# Fitting an antibody to a bacterial CUE domain-containing protein

An arginine in a loop of the target, a bacterial CUE domain-containing protein, was the most distinctive residue of the binding site. The starting antibody Fv met it with a salt bridge, a backbone hydrogen bond and nonpolar packing. All structures here were predicted, and every verdict on binding was computed from them rather than measured.

Target sequence: MKADWREHIVSTPDVLRGKPRIKGTRIPVSLILGYLAAGNTIEEIKEEFPDLTKEQIVACLDYARDLSEYEVAV

Starting antibody: VH: QITLKESGPTLVKPTQTLTLTCTVSGFSLIYYDVNWIRQPPGKALEWLGVIWSDGDTDYNAAFMSRLTITKDNSKNQVVLTMNNMDPVDTATYYCARTSLNSPALYFDYWGQGTLVTVSS VL: DIQMTQSPSSLSASVGDRVTITCKASQDIDDKLAWYQQKPGKAPKLLIYDASTRATGVPDRFSGSGYGTDFTFTISSLQPEDIATYFCQQGYDKASTFGQGTKLEIK

Backbone model:
Amino acid sequence: MKADWREHIVSTPDVLRGKPRIKGTRIPVSLILGYLAAGNTIEEIKEEFPDLTKEQIVACLDYARDLSEYEVAV
Amino acid sequence: QITLKESGPTLVKPTQTLTLTCTVSGFSLIYYDVNWIRQPPGKALEWLGVIWSDGDTDYNAAFMSRLTITKDNSKNQVVLTMNNMDPVDTATYYCARTSLNSPALYFDYWGQGTLVTVSS
Amino acid sequence: DIQMTQSPSSLSASVGDRVTITCKASQDIDDKLAWYQQKPGKAPKLLIYDASTRATGVPDRFSGSGYGTDFTFTISSLQPEDIATYFCQQGYDKASTFGQGTKLEIK
């Protein structure tokens, strides 16, 4: 996996109240991860969001991987 | 198939409270914001308020003393309550979804609208 | 509040004509502008967002341009089914505001 989430994912207070999202959209990372966890393929996600690239979708997985390397209080 | 549908049509008397329910299908209220927007006869659309996906709300300052927007994610319902109705509030009321395709705020799907008439 | 002013308020054109509608914002809104089509008795339909991006399924004859305060919506070749009211909307801030609309009729 070659995607670096920092190139594709941003958090700003004025959009989605700071939730991480795909740059240039209001698509939260959690939505993409939810689709993938439900068994949807990248191509099925792109049917709903035709302008998303594979790299942007995979960046959501890289974000989750990076987060899972830290001990985070839920 | 993404749909939104407003309850009604509704006739209310001046000073009464309006309650409208928007029932949504084809998308989850966990991820999408829903807006209420009205159109008085022959006039421009007016944004009334939004319930964000996290349940917080924002209201147009001109209406905020009279508006409450709530939702039930599991029932796919968004409810507008507007107190102290006046004949100038007669309009078609729409619920509309915020697009996810831009960080800016646009409305990609709308309900068919419901006529609210405020008359003695 | 950001005021949106459309011109003209009404327009009559023939099938095949090029139609142009303008929208002016009271302050700089970058490219954060949308265009909607509303047919009589129907809900608005999003055509263009971010000034120039066509929404999915919108025919190529519809286009938009502009940045800052001055925006243009164009129908390159008017079709009979394009009879509607068209209006702009700023998506720059959450207190969203709309133009008063342009009623388009066929001669």

Residues were numbered sequentially along each chain, without an antibody numbering scheme. The arginine, target R26, paired with heavy-chain D33 and lay against CDR-H3, while target R17 faced CDR-H2. Each candidate carried one replacement in the parent sequence, meaning the best design up to that point.

## 1. Heavy-chain L100I

Heavy-chain L100, in CDR-H3, rested against target R26, I27 and F49, and its backbone hydrogen-bonded to that of R26. Replacing it with isoleucine was predicted to impair binding severely.

I100 kept the hydrogen bond and the contacts with I27 and F49 but no longer packed against R26. Heavy-chain Y32 lost its hydrogen bond to target E48, while heavy-chain P103 reached target V15. Isoleucine branches closer to the backbone than leucine, a shape that probably fitted this surface poorly.

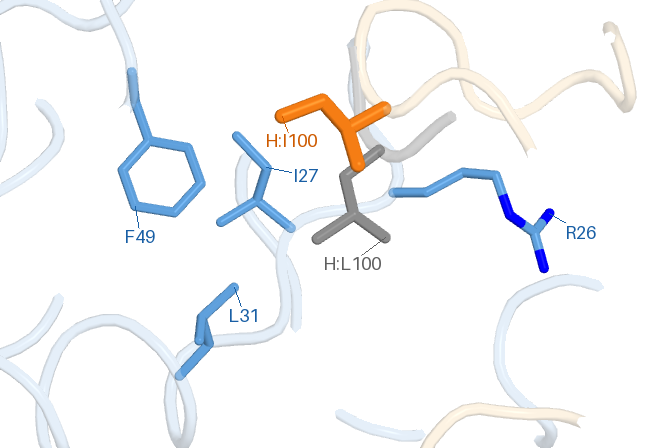
Heavy-chain L100I, with the old side chain in gray, the new one in orange, and target R26, I27, L31 and F49 in blue. Each close-up shows one of several predicted models, with close polar atoms joined by dashes; the text counts only contacts that most of the models share.

## 2. Heavy-chain S102N

This candidate put asparagine in place of CDR-H3 S102, which only grazed target G24, T25 and R26. The replacement was predicted to impair binding and was dropped.

N102 made the same faint contacts, so they offered no explanation for the loss.

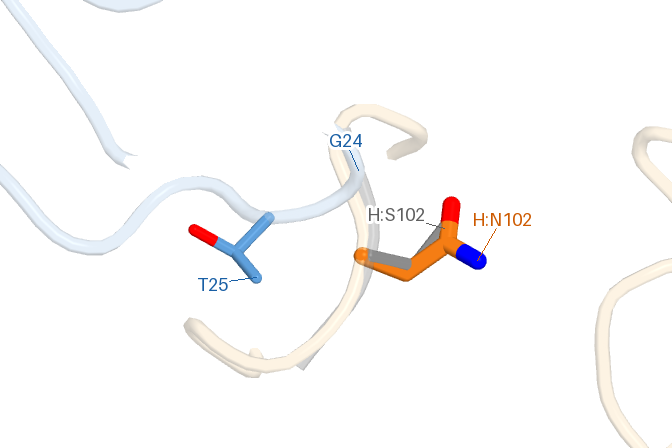
Heavy-chain S102N beside target G24 and T25.

## 3. Heavy-chain D56I

In CDR-H2, heavy-chain D56 lay against target R17 and formed a salt bridge with it. Isoleucine here was predicted to improve binding, and D56I entered the parent sequence.

I56 still packed against R17 but could not pair with its charge, and the salt bridge between heavy-chain D33 and target R26 also disappeared. Arginine has a hydrocarbon stem as well as a charged tip. A nonpolar neighbour may have covered that stem without the cost of stripping water from an aspartate.

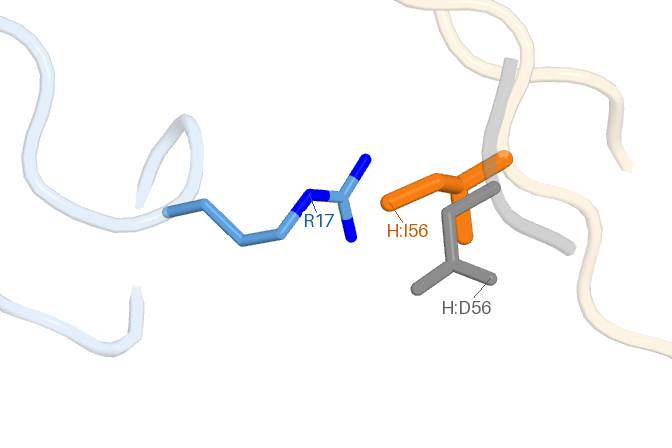
Heavy-chain D56I next to target R17.

## 4. Heavy-chain L100T

Threonine replaced the CDR-H3 leucine that contacted target R26, I27 and F49. This was predicted to impair binding greatly, so leucine stayed.

T100 preserved the backbone hydrogen bond to R26 but packed only against I27. New contacts from heavy-chain D54 to target K19 and from heavy-chain P103 to target V15 did not compensate. Threonine, like isoleucine, branches near the backbone, and both lost the packing against R26, suggesting that leucine's shape and reach mattered.

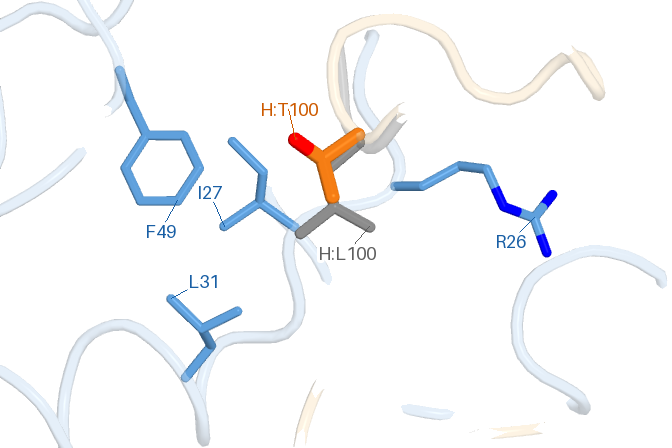
Heavy-chain L100T among target R26, I27, L31 and F49.

## 5. Heavy-chain W52E

Heavy-chain W52, in CDR-H2, leaned on target R17. Exchanging it for glutamate was predicted to improve binding, and the parent sequence now carried both W52E and D56I.

E52 formed a salt bridge with R17, and heavy-chain D54 gained one with target K19. The likely benefit was a division of labour along this basic loop: E52 answered the charge of R17, I56 supplied packing, and D54 served the nearby lysine.

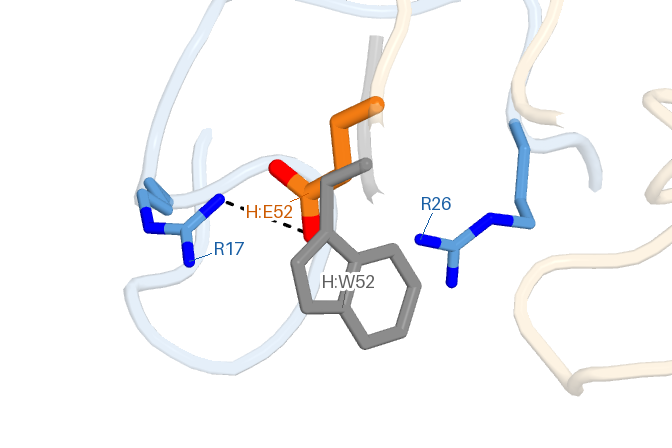
Heavy-chain W52E with target R17 and R26.

## 6. Heavy-chain I56L

The CDR-H2 isoleucine lying against target R17 was changed to leucine. Predicted binding stayed about the same, and the parent sequence kept I56.

L56 also packed against R17. This position seemed to accept nonpolar bulk with either pattern of branching.

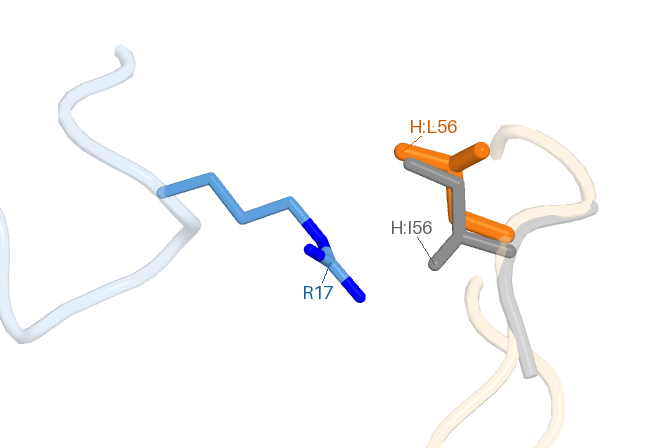
Heavy-chain I56L alongside target R17.

## 7. Heavy-chain S102R

Heavy-chain S102, in light contact with target G24, T25 and R26, became arginine. The replacement made little difference to predicted binding and was not retained.

R102 merely brushed the same residues. Its long side chain may have pointed into solvent, and its acceptance suggested that size alone had not been the problem with asparagine.

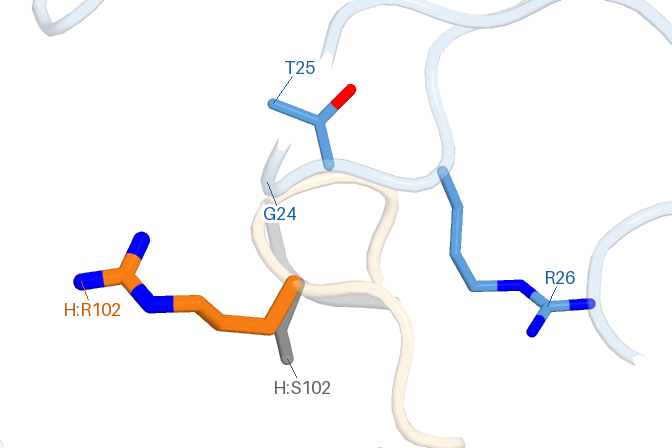
Heavy-chain S102R near target G24, T25 and R26.

## 8. Heavy-chain N101Y

CDR-H3 N101 skimmed target G24, T25 and F49. With tyrosine in its place, binding was predicted to be impaired.

Y101 made only glancing contact with target G24, T25, E48 and P50, although heavy-chain L100 regained packing against target I27, which had lapsed in the parent sequence. The ring apparently found no snug seat and may have disturbed the loop.

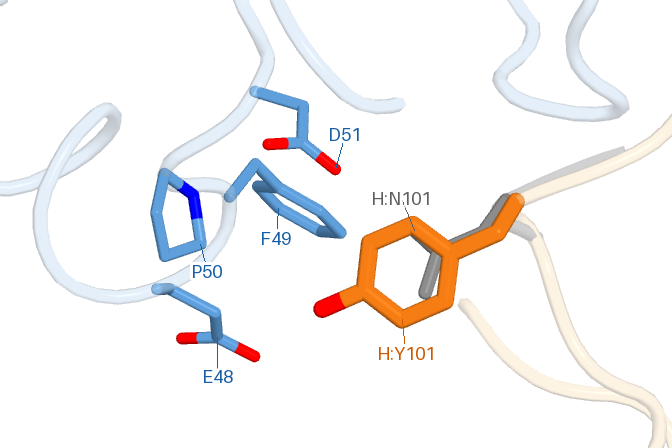
Heavy-chain N101Y with target E48, F49, P50 and D51.

## 9. Heavy-chain L105V

Valine shortened CDR-H3 L105, which pressed against target R26. Binding was predicted to be essentially unchanged, and leucine was kept.

V105 scarcely reached R26, but heavy-chain L100 picked up target I27 and heavy-chain P103 picked up target V15. Either these gains offset the loss, or the original contact had contributed little.

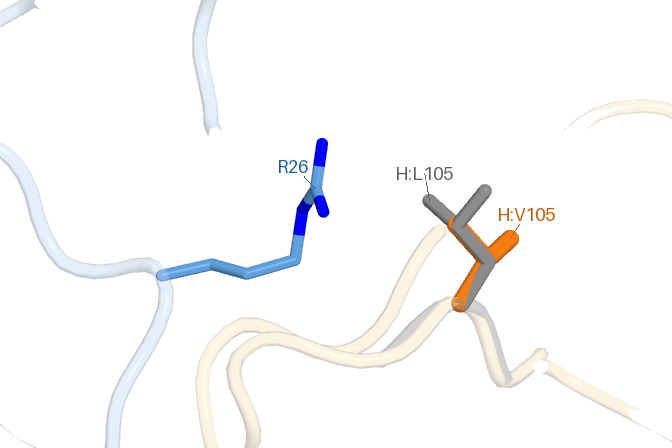
Heavy-chain L105V beside target R26.

## 10. Heavy-chain S99P

Heavy-chain S99, in CDR-H3, had only marginal contact with target R26. Proline at this position was predicted to impair binding sharply.

P99 remained just as peripheral, and heavy-chain P103 gained contact with target V15, so the contacts did not account for the result. Proline restricts the backbone and removes its amide hydrogen, which may have strained the loop immediately before heavy-chain L100.

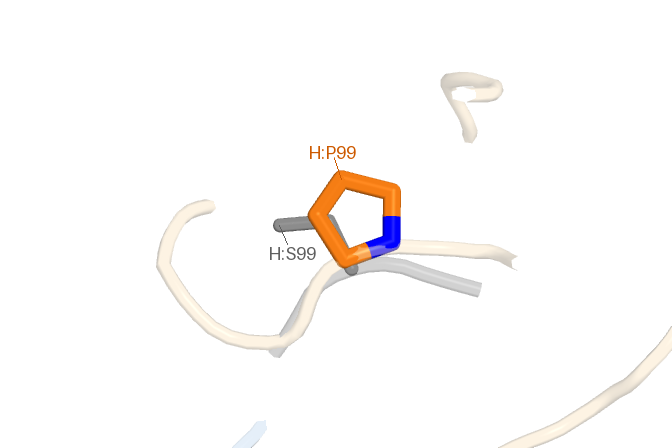
Heavy-chain S99P, with no target residue near enough to be drawn.

## 11. Heavy-chain D54S

Serine replaced CDR-H2 D54, the salt-bridge partner of target K19. Predicted binding held about level, and the parent sequence stood.

S54 had no stable contact with the target. The salt bridge had probably been worth little, as is common when water competes for both charges.

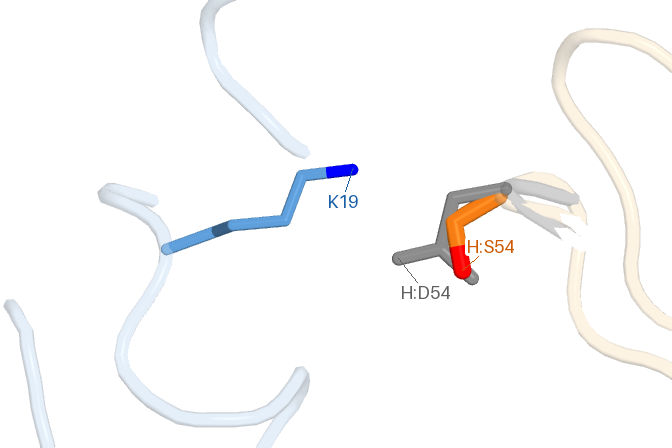
Heavy-chain D54S next to target K19.

## 12. Heavy-chain S99W

This candidate placed tryptophan at CDR-H3 S99, on the fringe of target R26. It was predicted to impair binding by a wide margin.

W99 itself hardly met R26, and heavy-chain L105 lost its packing there. Heavy-chain Y31 and S102 gained hydrogen bonds to the backbones of target G34 and R26, respectively, and heavy-chain L100 gained contact with target I27. Added contacts thus did not ensure a better prediction. Together with S99P, this suggested that the loop's shape depended on a small, unconstrained residue here.

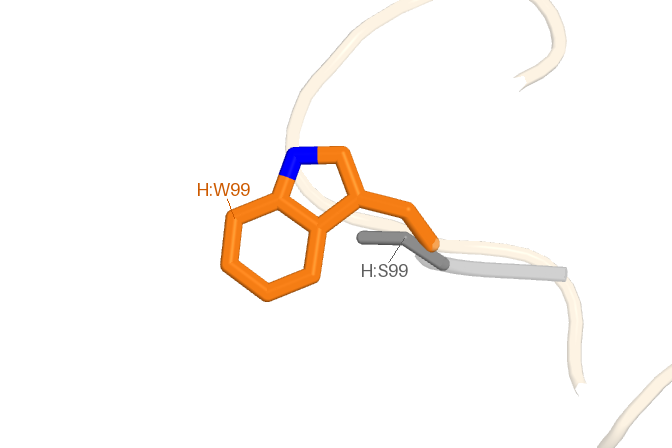
Heavy-chain S99W, with no target residue close enough to appear.

## 13. Heavy-chain Y31H

In the parent sequence, CDR-H1 Y31 sat against L31 and Y35 in a helical part of the target. Histidine was predicted to leave binding much as it was, and was not carried forward.

H31 kept both contacts, while heavy-chain P103 added one with target V15. The smaller ring seemed sufficient to cover this patch.

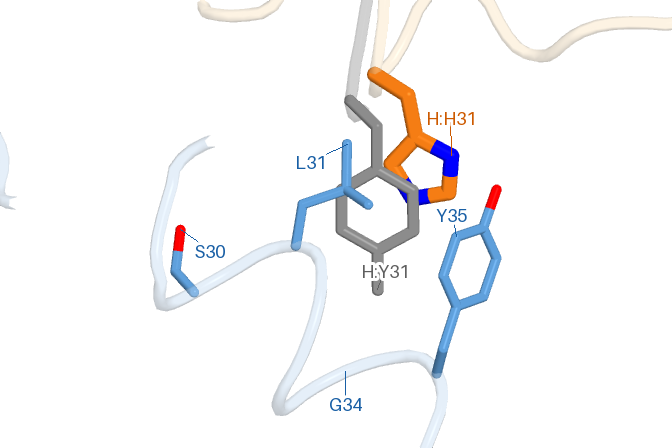
Heavy-chain Y31H with target S30, L31, G34 and Y35.

## 14. Heavy-chain D54W

Heavy-chain D54, paired by charge with target K19, was exchanged for tryptophan. No appreciable change in binding was predicted, so aspartate remained.

W54 packed against K19 in place of the salt bridge. Since aspartate, serine and tryptophan fared alike, this appeared to be a permissive position.

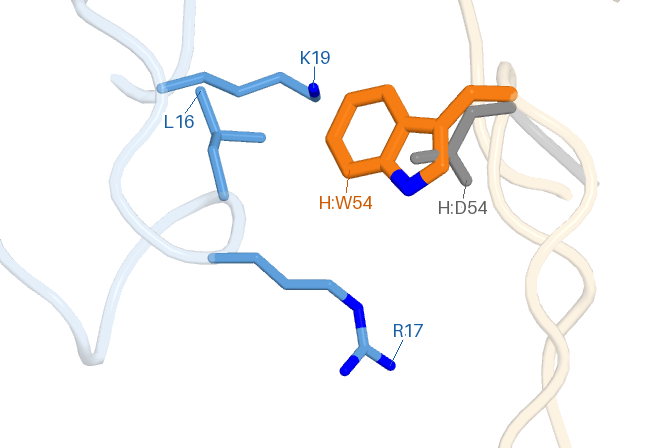
Heavy-chain D54W near target L16, R17 and K19.

## 15. Heavy-chain P103N

CDR-H3 P103 nestled against target G24 and T25, and its backbone hydrogen-bonded to target R26. Asparagine was predicted to impair binding heavily, and proline stayed.

N103 kept the bond to R26 and added a backbone hydrogen bond with G24, but lost the packing. Proline's ring probably provided both a close fit and a stiffer loop, which the extra bond could not replace.

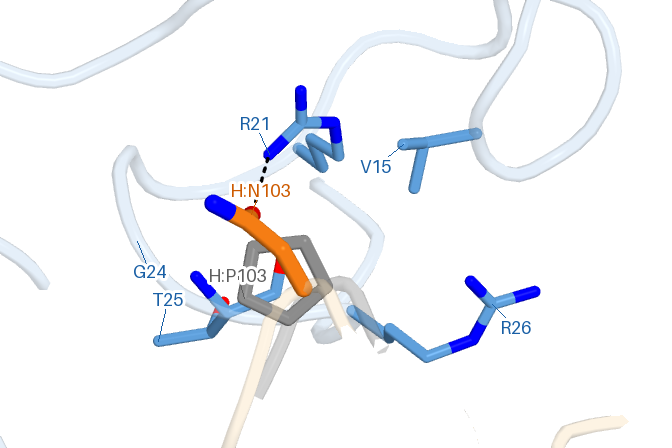
Heavy-chain P103N among target V15, R21, G24, T25 and R26.

## The resulting design

The best design combined heavy-chain W52E and D56I with an unchanged light-chain sequence. It was predicted to bind far better than the starting antibody, and its interface was modelled with confidence.

Final antibody: VH: QITLKESGPTLVKPTQTLTLTCTVSGFSLIYYDVNWIRQPPGKALEWLGVIESDGITDYNAAFMSRLTITKDNSKNQVVLTMNNMDPVDTATYYCARTSLNSPALYFDYWGQGTLVTVSS VL: DIQMTQSPSSLSASVGDRVTITCKASQDIDDKLAWYQQKPGKAPKLLIYDASTRATGVPDRFSGSGYGTDFTFTISSLQPEDIATYFCQQGYDKASTFGQGTKLEIK

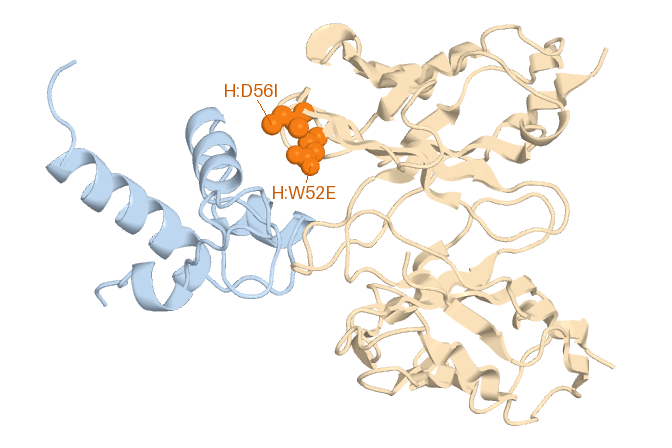
The whole final complex, with the target in pale blue, the antibody in pale orange, and heavy-chain E52 and I56 as orange spheres.

## What the target wanted

The predictions favored preserving CDR-H3 against the target loop from G24 to R26. Heavy-chain L100 supplied a backbone hydrogen bond and packing against target R26 and F49, while heavy-chain P103 fitted against target G24 and T25. At target R17, they favored an acid at heavy-chain position 52 beside isoleucine or leucine at position 56.

There was more freedom at heavy-chain position 31, where tyrosine or histidine served, at 105, where leucine or valine did, and at 54. Heavy-chain Y32 hydrogen-bonded to target E48, but its importance was not tested.

The heavy-chain replacements most disfavored were isoleucine or threonine at 100, proline or tryptophan at 99, and asparagine at 103, followed by N101Y and S102N. Even CDR-H3 residues that made little contact with the target could matter greatly to predicted binding.